Student: I have an antibody Fv designed against an N-acetyltransferase from Paenibacillus.

The target is: MLINMTDSHWDHEVRELLEDTFYYDPSEVDKVMDQYRASGSQELYVFEDQEEFIGIIGFTMDEQNQLVITELVIHPRERLKGYGRGIILETIVLKNPSRIITITDEDGADFFRNIGFQITGLPANEEGMEQFRCTYEVEIDAEEE

The starting design is: VH: QVQLQESGPGLVKPSETLSLTCTVSGFSIIIPEVHWVRQAPGKGLEWLGVIYNEGHRAYNTPFTSRLTISVDTSKNQFSLKLSSVTAADTAVYYCARDGTFGVLHWGQGTLVTVSS VL: EIVLTQSPDFQSVTPKEKVTITCRASQSLFLLFHWYQQKPDQSPKLLIKHVFFRSSGIPSRFSGSGSGTDFTLTINSLEAEDAATYYCQQSMLWLLTFGQGTKLEIK

Computed backbone of the complex, before any changes:
């Protein structure tokens, strides 16, 4: 189940996951969390199963109803259980986007390929690291309203 | 709509290699992910494996030493080869496309009998 | 591996009655759970996708429900043509698995 971070009691777990995965400076994590709380177009959701914290997904929605994933992190102890597919499908049902896009490294590209995203290689960034655009065209019949 | 049709020999001798083709037709610029599933007479469904974008593939554990799944994108054809067959491999073999997050849309199936 | 256990294995039913088929998973599946109908000598046909959503052309007497590890297929008013074997399927893991099947016959 996806729960908007602002309505969730998982702030501690979200903070720890961000610190461990991307940020080790508490003040930088505070800034990231505050950006999601303040933004109208940036959203962060917690993924919960049976009262357990599973992970997070952060994204923006643009004017063309495209969803750009900015954060997708499954807690290390919950990996390899299929939650990646689960989070993305729940997000599609919740937001009904026309397309999902993210840019990531090779490890992230393998993850999105296994979910069914189409992978396109990009030129290396300024630091010489390979990057990949991962795109999913949404065709889910969520049943008509 | 994308449609799938399995084809191959109906009879294969023990110890030989079972070889099947799944032809994909209909409107699609993107080759779908294709799964192979089989069903022994009177039994349930058994997933064999999948081939994803540009040849990435995975197999059910009991079949990893005998099973090869491949694709020829120029012909929109998927192939299954199962080596060293026995009577236990007698089944209807299906190819199926992945519609959305592992939802399967099935071909008509083809019976393969393994017998002397 | 995710194990799916259906109940019952077999049921003999009277037309127009309500039929309930259950599927229990060895772990939570969220929306990555589907139902198929297979009539004799036919391929499986998608019935319900993502727990709740009828596939195109499926009569409204079919419905799906459930969450977590427990899922249910309901046929609210059984028709004679609904005699078939019903399978649940998970797509949570790459290794797809199916329930053992539930065969419905008409009394």

How does it sit?

Tutor: Every structure and every effect on binding here comes from computation rather than experiment. H: and L: mark the antibody's heavy and light chains, each numbered sequentially, and target residues have no prefix.

H:F101, in CDR-H3, nestles among I88, L89, I92, I115, Y136 and I140, while H:T100 touches I140. In CDR-L1, L:F30 lies against F47, D49 and Y83, and L:L31 and L:L32 meet the helix around L89. L:Q27 hydrogen-bonds to the K81 backbone, and L:S28 to D49. CDR-L3 runs along the stretch from K81 to R85.

Student: What do H:F101W and L:L93V together do to binding strength?

Tutor: Predicted binding strength decreases. H:F101 occupies a hydrophobic patch, and L:L93 rests against K81. The mutant has no reliable pose, so its contacts are unknown. Tryptophan may be too bulky for the patch, or valine too short to reach K81, but the two replacements cannot be separated. The starting design stays.

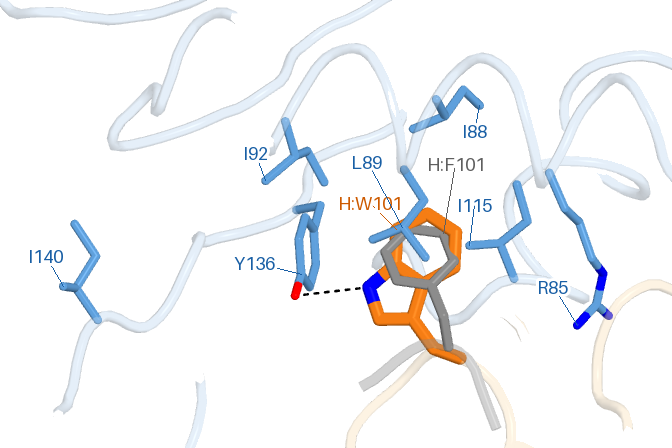
H:F101W among target I88, L89, I92, I115 and Y136, with the old side chain gray, the new one orange and target residues blue. Throughout, dashed lines are the polar contacts of just the one model drawn; the text goes by what most predictions agree on, which may be fewer bonds.

Student: How would you rate L:S91D: helps, hurts or neutral?

Tutor: It hurts predicted binding badly and is dropped. L:S91, in CDR-L3, hydrogen-bonds to R85 through its backbone. An aspartate near an arginine sounds attractive, but a backbone bond doesn't mean the side chain points toward the partner. The mutant cannot be placed with confidence, so crowding or a buried charge is only a possible explanation.

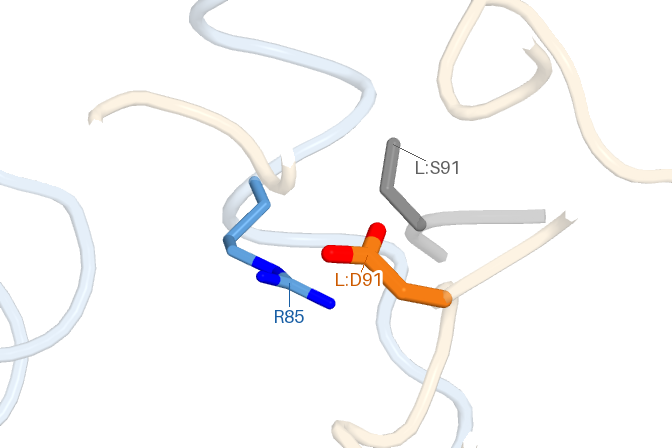
L:S91D beside target R85.

Student: I need a binder at least as good as the best design so far. Does H:L104A with L:F53K clear that bar?

Tutor: No, it is predicted to fall far short. H:L104, in CDR-H3, makes no lasting target contact, and L:F53, in CDR-L2, only grazes D141. The mutant's pose is uncertain, and those sparse contacts don't explain so large a loss.

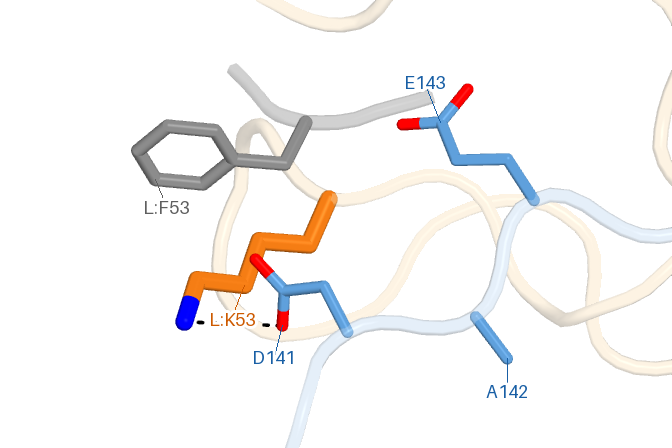
L:F53K near target D141, A142 and E143.

Student: What is the impact of L:M92I?

Tutor: Computed binding strength increases, and this becomes the best design so far. Methionine and isoleucine both lie against G82 and Y83, so the partners are unchanged. The branched, less flexible isoleucine may fit that surface more snugly or give up less freedom on binding.

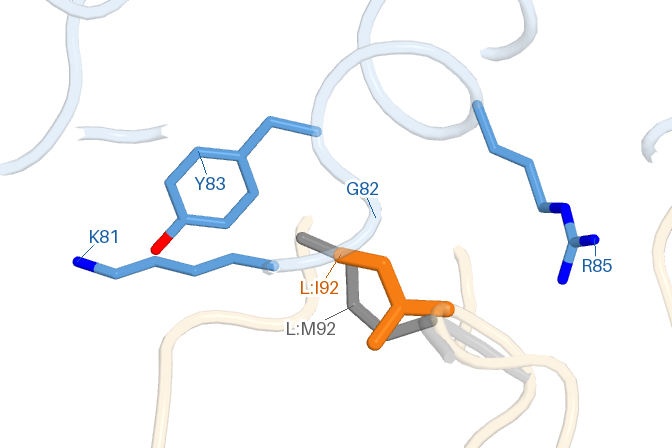
L:M92I beside target K81, G82, Y83 and R85.

Student: Building on that, does H:F101Y with L:I92S help, hurt or do neither?

Tutor: It hurts greatly in the prediction, and neither replacement is kept. Beforehand, H:F101 contacts R85, I88, L89, I92 and Y136, while L:I92 covers G82 and Y83. No dependable pose emerges afterward. Tyrosine may push a hydroxyl into greasy surroundings, and serine gives up most of isoleucine's nonpolar surface. Either could be costly.

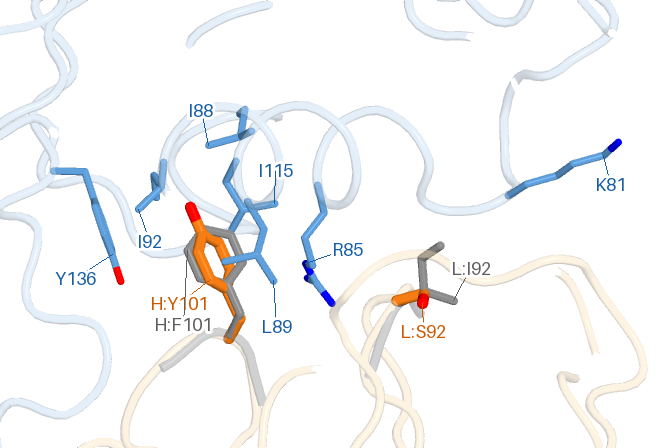
H:F101Y and L:I92S, overlaid on the earlier design's pose, with target K81, R85, I88, L89 and Y136.

Student: Does the mutant with H:E54V, H:F101T and L:Q27L at least match the best design so far?

Tutor: No, its modelled binding is far weaker. H:E54, in CDR-H2, only brushes R113, but H:F101 fills its patch and L:Q27 bonds to the K81 backbone. Without a trustworthy pose, I can only infer that threonine leaves the patch underfilled and that leucine, lacking an amide, forfeits the bond. No single replacement can take the blame.

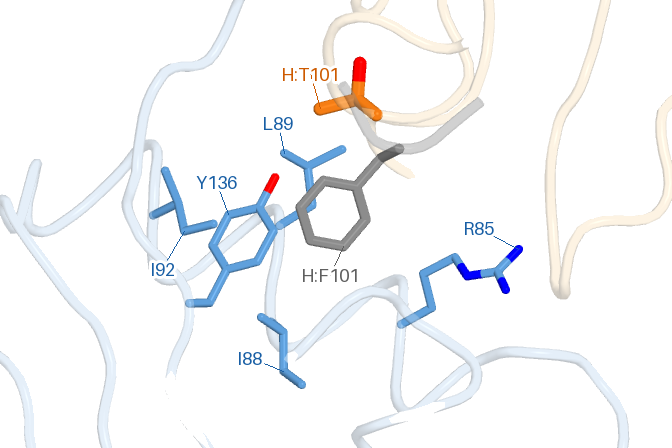
H:F101T, overlaid on the earlier design's pose, among target R85, I88, L89, I92 and Y136.

Student: How do L:S28I and L:S91K affect binding strength?

Tutor: It is predicted to drop sharply, and the mutant's placement is unresolved. Isoleucine has no hydroxyl to preserve the bond from L:S28 to D49, and lysine may bring a positive charge close to R85. Both charges at L:91 now appear in much poorer mutants, which suggests the position suits something small, though the lysine is not tested alone.

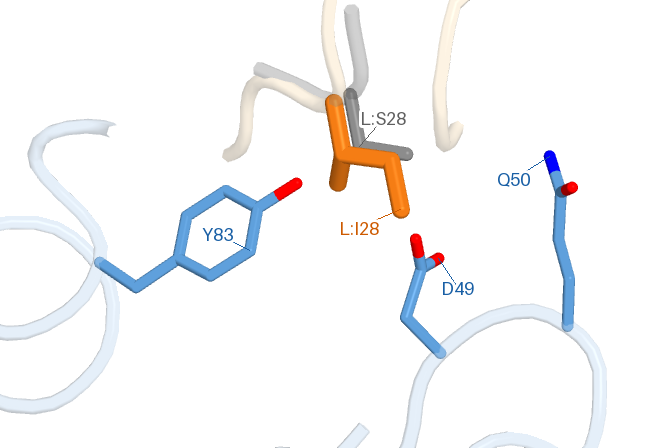
L:S28I, overlaid on the earlier design's pose, near target D49, Q50 and Y83.

Student: How does L:L93D rate?

Tutor: It hurts predicted binding, so the leucine stays. L:L93 rests against K81, whereas aspartate loses that contact and only skims R85, forming no salt bridge with either. This position probably benefits from nonpolar contact with the lysine's long carbon chain.

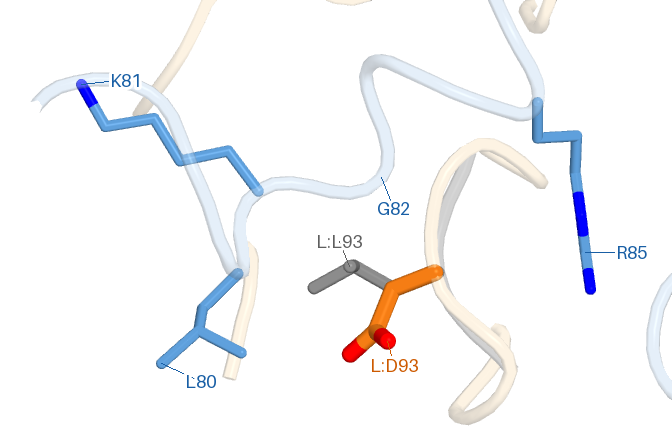
L:L93D with target L80, K81, G82 and R85.

Student: Does L:L32I with L:L93Y clear the bar?

Tutor: No, computed binding falls well below it, by a large margin. L:L32 touches R85 and L89, while isoleucine touches R85 and G86. The tyrosine extends from K81 to L80 and G82, and H:D98 gains a salt bridge with R85. Added contacts evidently don't guarantee improvement. Losing L89 or accommodating the large ring may be the cost, but the contacts don't settle it.

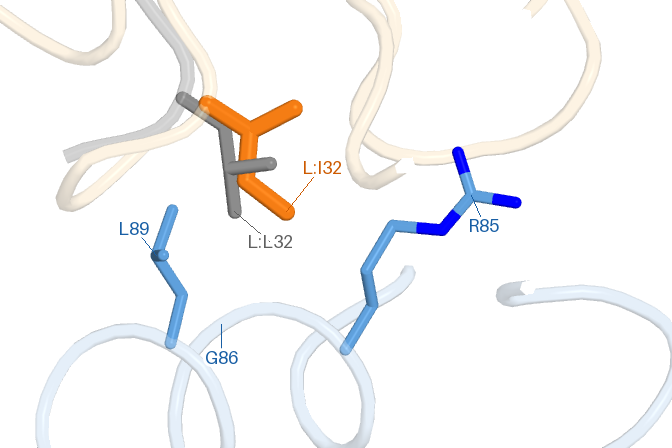
L:L32I beside target R85, G86 and L89.

Student: What impact do H:E54D and L:L93M have?

Tutor: Predicted binding strength increases, and both are carried forward. Where glutamate hardly reaches R113, the shorter aspartate sits against it and forms a salt bridge. Methionine preserves the K81 contact with a flexible, nonpolar chain. The salt bridge is a plausible source of the gain, although neither replacement is isolated.

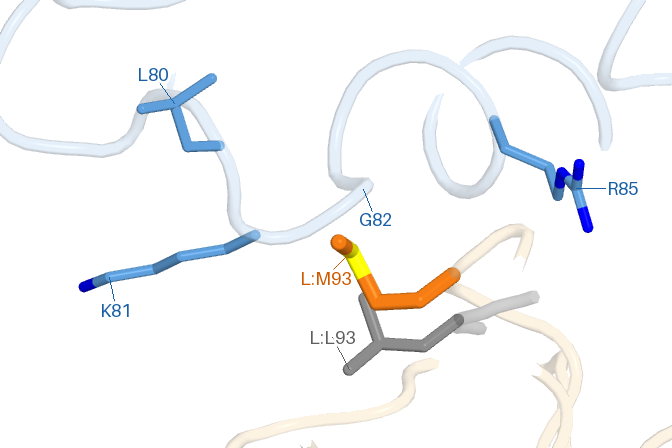
L:L93M with target L80, K81, G82 and R85.

Student: Rate H:G99T, H:T100N and H:G102A, all in CDR-H3.

Tutor: Together they help modelled binding, and all join the best design so far. H:G99 has no stable contact, but threonine leans on E139. H:T100 by now only grazes Y136, whereas asparagine touches E139 and hydrogen-bonds to its backbone. H:R97 also gains a salt bridge with E139, though H:F101 loses touch with target I92. Position H:102 has no steady partner before or after. Engaging E139 may explain the gain, and replacing glycines may also stiffen the loop.

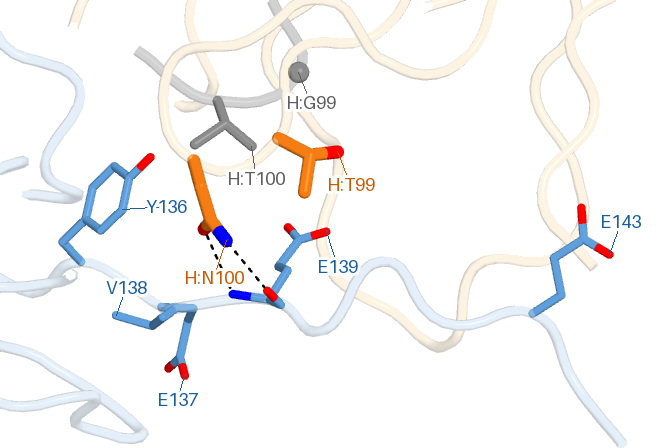
H:T100N and H:G99T near target Y136, E137, V138 and E139.

Student: Is the mutant with H:R57T and L:L32N at least as good as that?

Tutor: Yes, it is predicted to surpass it, and both replacements stay. Neither residue at H:57, in CDR-H2, holds on to the target. L:L32 at this stage touches G86 and L89, and asparagine keeps only L89. Elsewhere, H:I30 meets E137 and L:I92 gains a backbone hydrogen bond to R85, while H:N100 stops leaning on E139 and H:F101 leaves I115. The benefit may come from the interface settling differently, with no clear credit for either replacement.

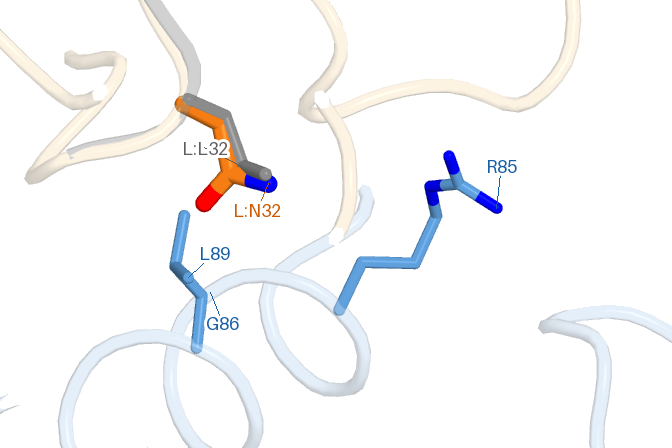
L:L32N beside target R85, G86 and L89.

Student: What does L:F30G do to binding strength?

Tutor: It decreases steeply in the prediction, so the phenylalanine stays. The ring covers F47, D49 and Y83, while glycine merely brushes E90. The H:I30 contact with E137 and the L:I92 bond to R85 also disappear. Removing the side chain probably leaves a gap and loosens CDR-L1, with effects across the interface.

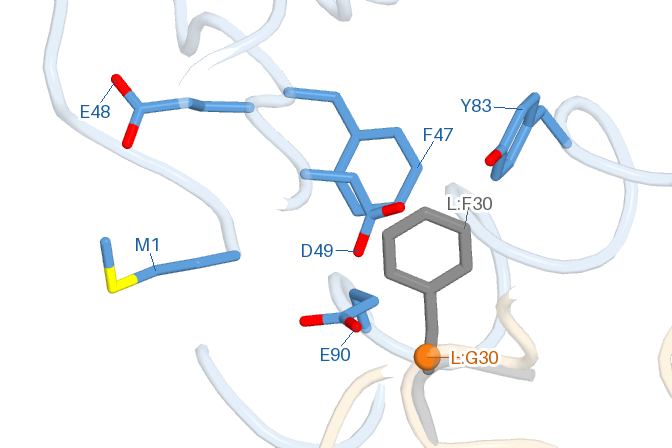
L:F30G with target F47, D49, Y83 and E90.

Student: And H:L104A alone: helps, hurts or neutral?

Tutor: Neutral for predicted binding, and it is not adopted. Neither leucine nor alanine engages the target steadily, although H:N100 settles against E139 again. This hints that L:F53K drives the loss in the earlier pair, but the surrounding design has changed since then.

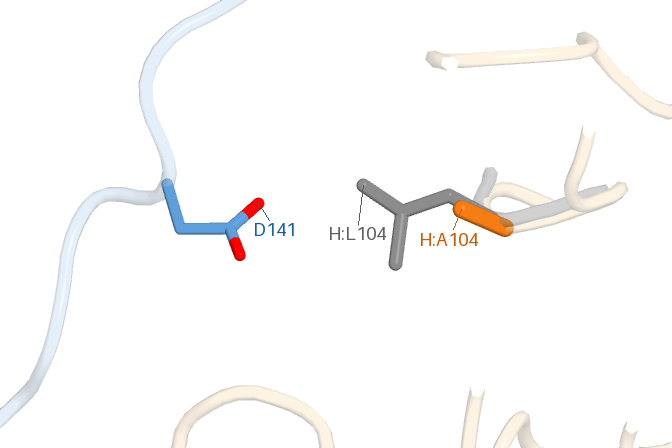
H:L104A with target D141.

Student: Does the combination of H:R97K, L:S28T and L:F30S clear the bar?

Tutor: Yes, its computed binding roughly matches the best design so far, without displacing it. Lysine keeps the E139 salt bridge. Threonine keeps the hydrogen bond to D49 and adds one to Y83. Serine gives up the ring's contacts but bonds to E90, and L:I92 loses Y83. The new polar bonds may offset the lost packing, so L:30 need not be aromatic in every setting.

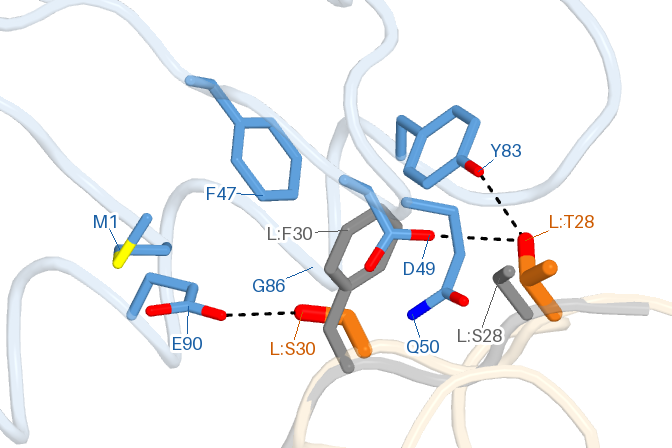
L:F30S and L:S28T near target F47, D49, Y83 and E90.

Student: Which design is best overall?

Tutor: The one carrying H:E54D, H:R57T, H:G99T, H:T100N, H:G102A, L:L32N, L:M92I and L:L93M. It is predicted to bind far better than the start, with a confidently modelled interface.

Its sequence is: VH: QVQLQESGPGLVKPSETLSLTCTVSGFSIIIPEVHWVRQAPGKGLEWLGVIYNDGHTAYNTPFTSRLTISVDTSKNQFSLKLSSVTAADTAVYYCARDTNFAVLHWGQGTLVTVSS VL: EIVLTQSPDFQSVTPKEKVTITCRASQSLFLNFHWYQQKPDQSPKLLIKHVFFRSSGIPSRFSGSGSGTDFTLTINSLEAEDAATYYCQQSIMWLLTFGQGTKLEIK

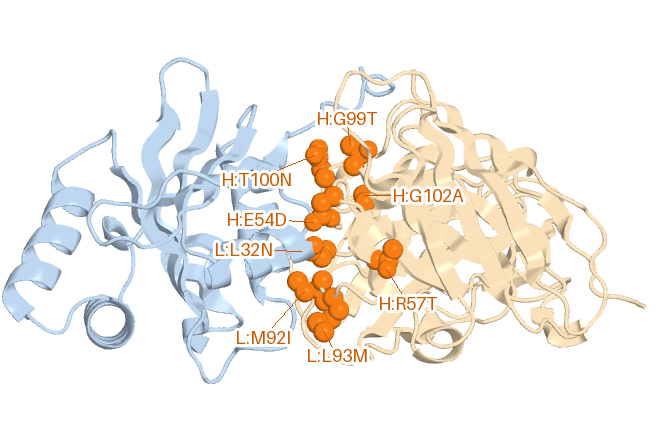
The whole final complex, with the target pale blue, the binder pale orange and side chains that differ from the start as orange spheres.

Student: So what does this target want from a binder?

Tutor: The predictions favor a hydrophobic center, with phenylalanine at H:101 against I88, L89, I92 and Y136, and L:L31 and L:N32 also touching L89. In CDR-L3, they favor a small serine at L:91, isoleucine at L:92 against G82 and Y83, and methionine or leucine at L:93 along K81.

Around that center, they favor matched polar partners: aspartate at H:54 for R113, a positive residue at H:97 alongside H:T99 and H:N100 for E139, and a hydroxyl at L:28 for D49. L:30 suits phenylalanine, or serine when accompanied by L:T28 and H:K97.

They disfavor glycine at L:30 and aspartate at L:91 or L:93, despite the positive target residues nearby. Replacing H:F101, or putting lysine at L:53 or L:91, also looks risky, though that evidence comes only from combined replacements.